Scientist: The target is the bacterial alkyl hydroperoxide reductase AhpD: MGNSPAALNAYLAMSGALAEGDLKPADREAVYLAVSVGNGCQYCVSAHTVIAKKAGLLEEETLAVRRFESPDAKRAALLEFVRKVIAAKGFVADAEIEAVRTAGYSSGQIAEAVGYIGLATFSNLFNHVNDTELDFPAAKELES

The starting nanobody, numbered sequentially along its chain, is: EVQLVESGGGLVQAGGSLRLSCVASGIELAFYFAAWYRQPPGNERDWVATIMNKVTVYADSVKGRFTVSRDNAKNTLYLQMNSLEPEDTATYYCWDVWLAIWGQGTLVTVSS

Backbone model:
Amino acid sequence: MGNSPAALNAYLAMSGALAEGDLKPADREAVYLAVSVGNGCQYCVSAHTVIAKKAGLLEEETLAVRRFESPDAKRAALLEFVRKVIAAKGFVADAEIEAVRTAGYSSGQIAEAVGYIGLATFSNLFNHVNDTELDFPAAKELES
Amino acid sequence: EVQLVESGGGLVQAGGSLRLSCVASGIELAFYFAAWYRQPPGNERDWVATIMNKVTVYADSVKGRFTVSRDNAKNTLYLQMNSLEPEDTATYYCWDVWLAIWGQGTLVTVSS
Repeated sequence: MGNSPAALNAYLAMSGALAEGDLKPADREAVYLAVSVGNGCQYCVSAHTVIAKKAGLLEEETLAVRRFESPDAKRAALLEFVRKVIAAKGFVADAEIEAVRTAGYSSGQIAEAVGYIGLATFSNLFNHVNDTELDFPAAKELES
Repeated sequence: EVQLVESGGGLVQAGGSLRLSCVASGIELAFYFAAWYRQPPGNERDWVATIMNKVTVYADSVKGRFTVSRDNAKNTLYLQMNSLEPEDTATYYCWDVWLAIWGQGTLVTVSS
């Protein structure tokens, strides 16, 4: 797993492109945080909890999002869609797509949410693969 | 308010060394995913180095001469620059990828 500018620059390019999209920062971070919990990236969870609060999520909501839940009914529908996409590897029914549209997300925002599943998973898995060789110092720092 | 502040720039002779620091304030966890960029006078901002966790990658022009590191206890990102060349003259900026914020920059001038 040596150093790869191509891999990290691909992440930067994808992140930059999605940041120009219509999905709001609070929704982006909710998706990112939920996916990171599901993939077991503790550092990612810690970092994105901080960023989600900066984007407007209250502490209690960051905990609910870790379970793919939200007190905000619109965001809850987004996270339920995200949960189903992950569980079914994208093979979701048309009714499930329509439920998130009915909740108030455009087709573009739905596509962006899928993009954030990929972006989060990239960083989660990249960190795991490299953290296996560089473990505990990072985890220990997060616990302090 | 979250801020990144670079320091350590200055005038140095070719072949010399310099260490830049970037300190984050207003947040307790920064620089897990961070980069250094530089902007030579009259030119565009160029990528120098990236660190994610403990993985580091470098632009070909600085590989083997520059080292990026992070001290989580001090919430500080570093750029150690060795064997400096006049072409390394630039304003150096730190960038936190996940926070999406830049520092103000610190000027490095390498004289022959």

Colleague: All the structures and binding effects we discuss are computed, and none is measured.

Scientist: How does the binder mutation Y32N, in CDR1, change affinity for the target?

Colleague: It is predicted to lower it sharply. Binder Y32 rests against target Y43 and N127 and hydrogen-bonds to the latter. With the smaller asparagine, no reliable binding pose emerges, suggesting that this design depends on the ring. The starting design remains our reference.

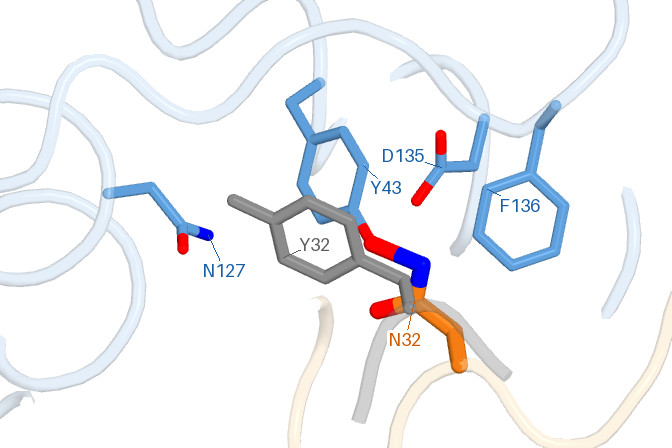
Y32N, with the old side chain gray, the new one orange, and target Y43, N127, D135 and F136 blue. Throughout, dashed lines are the polar contacts of just the one model drawn; the text follows the consensus of the predictions, so the two can differ.

Scientist: Would L29Y in CDR1 with N53G in CDR2 be considered affinity-maturing?

Colleague: Yes, predicted affinity improves, and this variant becomes the reference. The binder shifts: its residue 29 leaves target Y43 for F136 and P137, good partners for an aromatic ring. Its residue 53 trades a hydrogen bond to target N127 for a backbone one to Y43. Binder R70 also gains a hydrogen bond to target Y43 and a salt bridge to D135. Neither mutation can be credited alone.

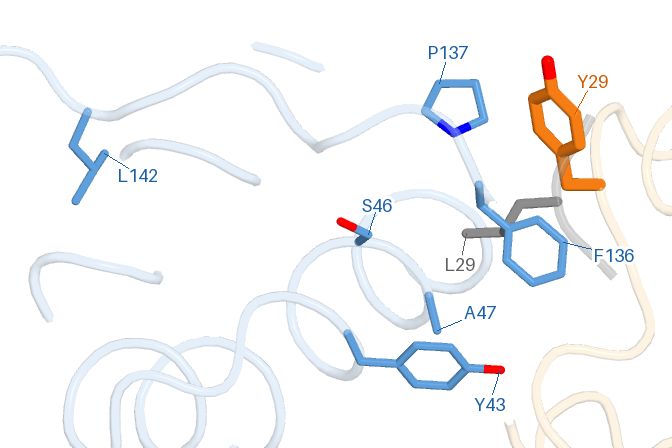
L29Y with target Y43, F136 and P137.

Scientist: Is binding preserved in the CDR1 variant with I27D and F33E?

Colleague: No, it is expected to be greatly reduced. Binder I27 lies against target V50 and K54, whereas aspartate finds no lasting partner. Binder residue 33 keeps target Y11 and loses L12, while gaining hydrogen bonds to Y11 and S123. Those bonds may not repay the cost of replacing two hydrophobic side chains with charges.

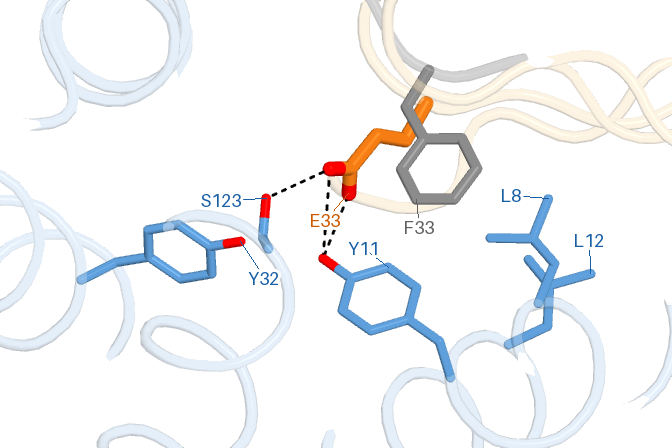
F33E with target L8, Y11, L12 and S123.

Scientist: Evaluate the effect of Y29F with G53N on affinity.

Colleague: Modelled affinity decreases. Binder F29 keeps target F136 and P137 and adds V50, while binder N53 bonds to target T132 in place of Y43. Elsewhere, some contacts form, but binder R70 loses its bond to target Y43 and binder W98 its packing against target Y11. Either the missing hydroxyl or the restored asparagine could be responsible.

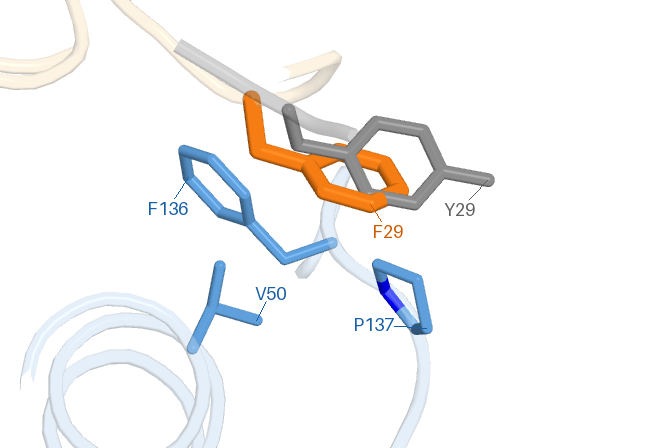
Y29F with target V50, F136 and P137.

Scientist: How does F33Y with G53N change affinity?

Colleague: It is predicted to raise it, giving us a new reference. Binder residue 33 stays against target Y11, exchanges L12 for S123 and hydrogen-bonds to N127. Binder N53 leans on target Y43, replacing glycine's backbone bond, and binder M52 gains target L8 and Y11. Tyrosine plausibly suits this partly polar patch by offering both a ring and a hydroxyl, though its effect isn't isolated.

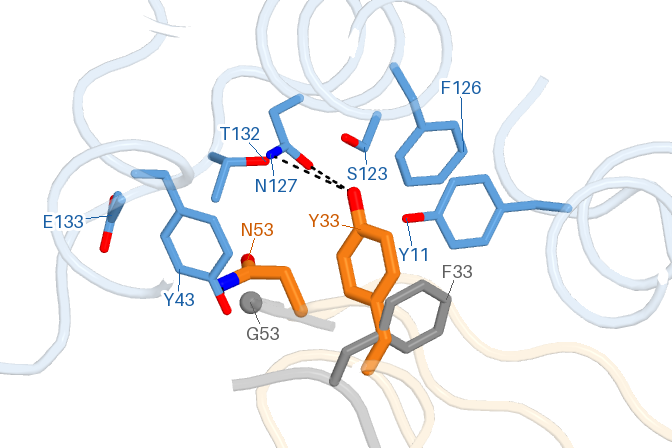
F33Y and G53N with target Y11, Y43, S123 and N127.

Scientist: Would Y29M, together with T56N in CDR2, mature affinity?

Colleague: No, computed affinity erodes badly. In this reference, binder Y29 only grazes target V50, and binder T56 only grazes target N3, yet the variant cannot be placed with confidence. Such light contacts don't explain the loss.

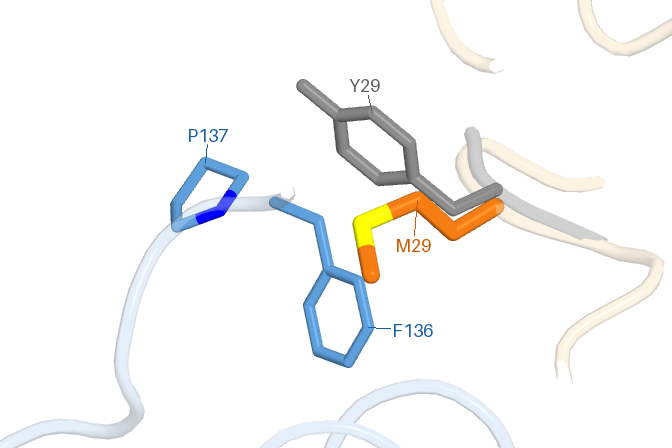
Y29M, laid onto the reference pose, with target F136 and P137.

Scientist: Is binding preserved when Y32N is made in the current reference?

Colleague: It is predicted to be preserved and improved, so this becomes the reference. Binder Y32 touches target Y43 and A47, with a backbone hydrogen bond to Y43. Asparagine gives up A47 but still touches and bonds to Y43, and binder T50 gains a hydrogen bond to target N9. The same mutation is very damaging in the starting design, so Y29 and Y33, singly or together, seem to make the binder's ring at 32 dispensable.

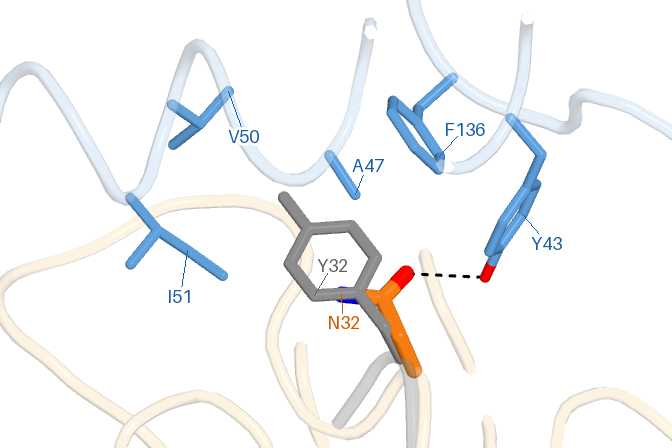
Y32N with target Y43, A47 and F136.

Scientist: What is the effect on affinity of G26A in CDR1 with K54M in CDR2?

Colleague: Predicted affinity falls steeply. The backbone of binder G26 hydrogen-bonds to target K54, while the binder's own K54 forms a salt bridge with target E133. The variant has no dependable pose. Methionine cannot pair charges, and alanine may restrict a backbone shape that glycine allows, but their effects can't be separated.

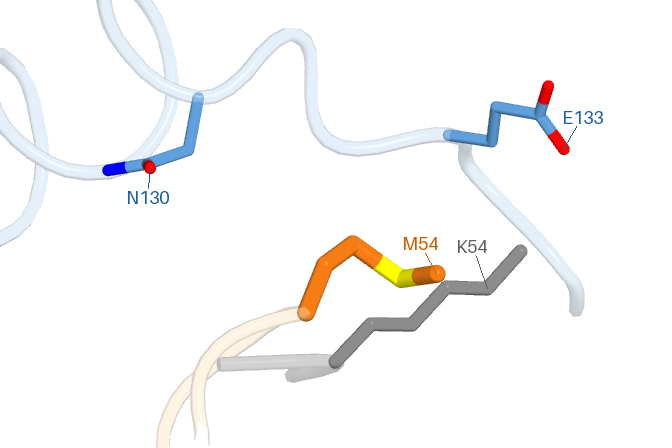
Binder K54M, laid onto the reference pose, with target N130 and E133.

Scientist: How does Y29E change affinity?

Colleague: It is expected to lower it greatly. Binder Y29 now sits against target F136 and P137, and with glutamate no convincing complex emerges. A carboxylate is probably a poor substitute for a ring beside these nonpolar residues.

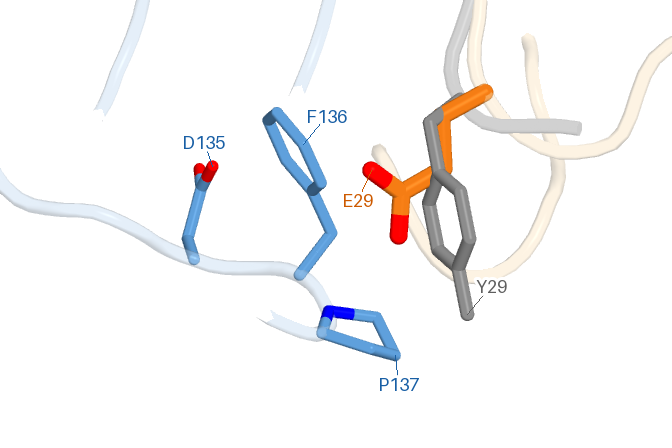
Y29E, laid onto the reference pose, with target D135, F136 and P137.

Scientist: Would E28G in CDR1 count as affinity-maturing?

Colleague: No, modelled affinity erodes severely. Binder E28 merely brushes target V50, so lost contact hardly explains why the variant's placement becomes uncertain. Glycine might loosen the loop that presents binder I27 and Y29.

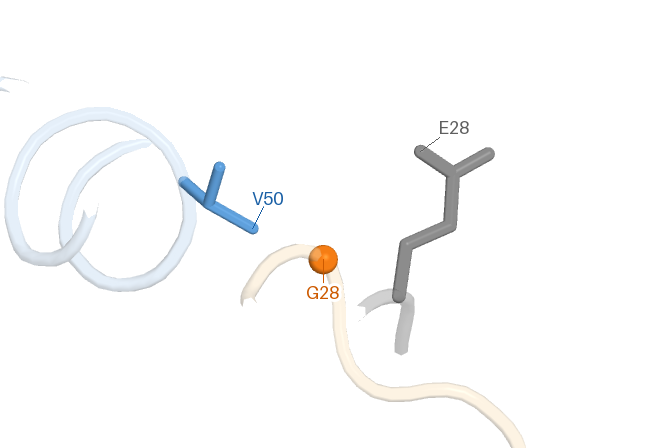
E28G, laid onto the reference pose, with target V50.

Scientist: Is binding preserved with G26R plus the CDR3 mutation W98L?

Colleague: No, predicted binding is much reduced, with no trustworthy pose. Binder W98 hydrogen-bonds to target Y11 and nestles among Y11, Y43, C44, A47, H48 and I51. Leucine is smaller and its side chain cannot donate that bond. Arginine could also disturb the backbone bond from binder G26 to target K54, so the blame may be shared.

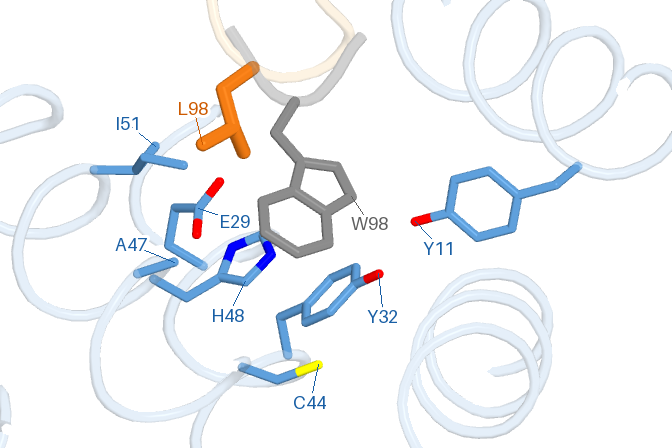
W98L, laid onto the reference pose, with target Y11, C44, A47, H48 and I51.

Scientist: Evaluate the effect of Y29Q on affinity.

Colleague: Computed affinity decreases sharply. Where binder Y29 meets target F136 and P137, glutamine yields no settled arrangement. Since it is neutral and fails as glutamate does, losing the tyrosine probably matters more than adding charge.

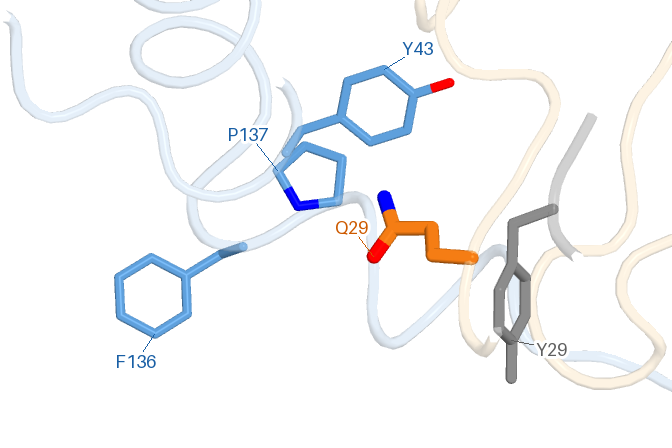
Y29Q with target Y43, F136 and P137.

Scientist: How do M52F and T56R, both in CDR2, change affinity?

Colleague: They are predicted to lower it. Binder M52 reaches target L8, Y11 and F126, while phenylalanine keeps only F126 and adds N127. Binder V55 also loses target L8, and binder W98 loses target C44. Binder residue 56 skims target N3 either way. Flexible methionine may fit better than a rigid ring, although arginine could contribute to the loss.

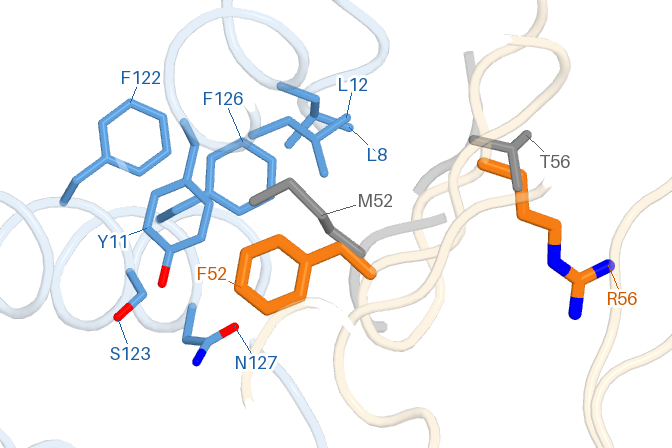
M52F and T56R with target L8, Y11, F126 and N127.

Scientist: Would I27Y with W98I be considered affinity-maturing?

Colleague: No, expected affinity erodes heavily. Binder I27 normally meets target V50 and K54, and binder W98 bridges target Y11 and the helix bearing A47, H48 and I51. The variant has no clear binding mode. Tyrosine may crowd the first site, or isoleucine may underfill the second.

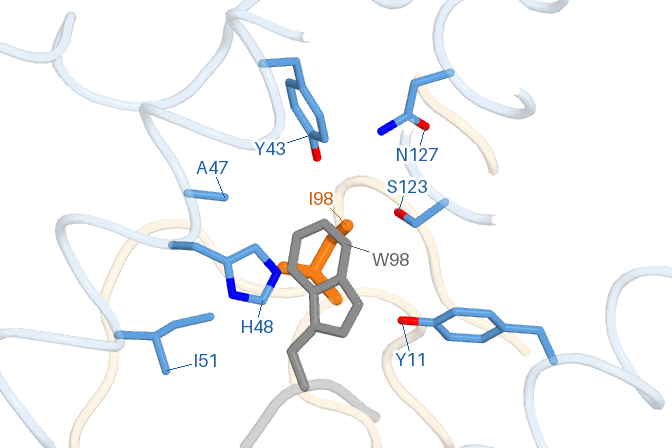
W98I with target Y11, Y43, A47, H48 and I51.

Scientist: Is binding preserved in the CDR2 variant with T50I and N53I?

Colleague: No, it is predicted to be far weaker. Binder T50 touches target L8 and L12 and hydrogen-bonds to N9, while binder N53 now bonds to target Y43, N127 and T132. Isoleucine side chains cannot form hydrogen bonds, which may be why no credible pose emerges.

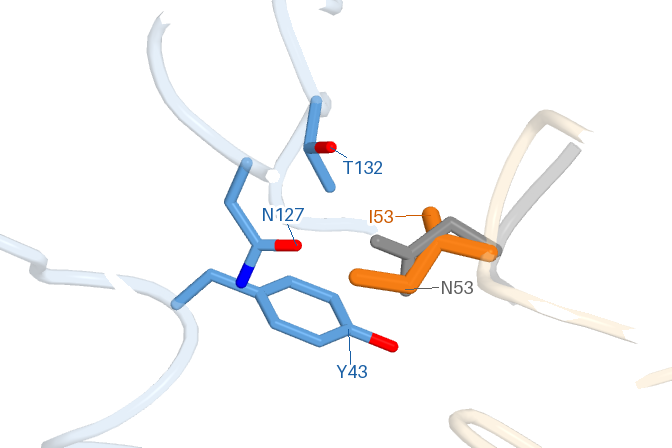
N53I, laid onto the reference pose, with target Y43, N127 and T132.

Scientist: Which design comes out best overall?

Colleague: The one carrying L29Y, Y32N and F33Y, with binder position 53 back to asparagine. It is predicted to bind far better than the start, with moderate confidence in its interface. Its sequence is: EVQLVESGGGLVQAGGSLRLSCVASGIEYAFNYAAWYRQPPGNERDWVATIMNKVTVYADSVKGRFTVSRDNAKNTLYLQMNSLEPEDTATYYCWDVWLAIWGQGTLVTVSS

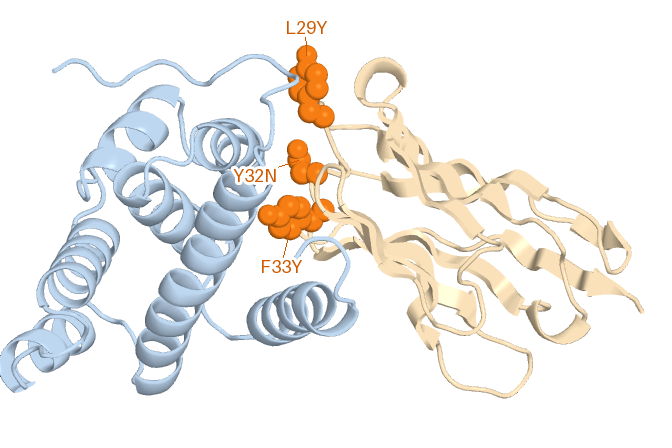
The final complex, with the target pale blue, the binder pale orange, and the L29Y, Y32N and F33Y side chains as orange spheres.

Scientist: So what does this target want from a binder?

Colleague: The predictions favor hydrophobic cover for its helices: binder W98 between target Y11 and I51, flexible M52 against target L8 and F126, and I27 against target V50. They also favor binder Y29 on the target's F136 and P137 loop, and binder Y33 against target Y11, bonding to N127.

Around these, they favor small polar side chains: binder T50 for target N9, binder N53 for target Y43, N127 and T132, and, once both tyrosines are present, binder N32 for target Y43. Binder K54 supplies a positive charge for target E133, and binder G26 a backbone bond to target K54.

The clearest things to avoid in the binder are glutamate or glutamine at 29 and glycine at 28. Acids at 27 and 33, smaller aliphatic residues at 98, a ring at 52 and nonpolar replacements at 50, 53 and 54 also look unfavorable, though those predictions rest on paired mutations.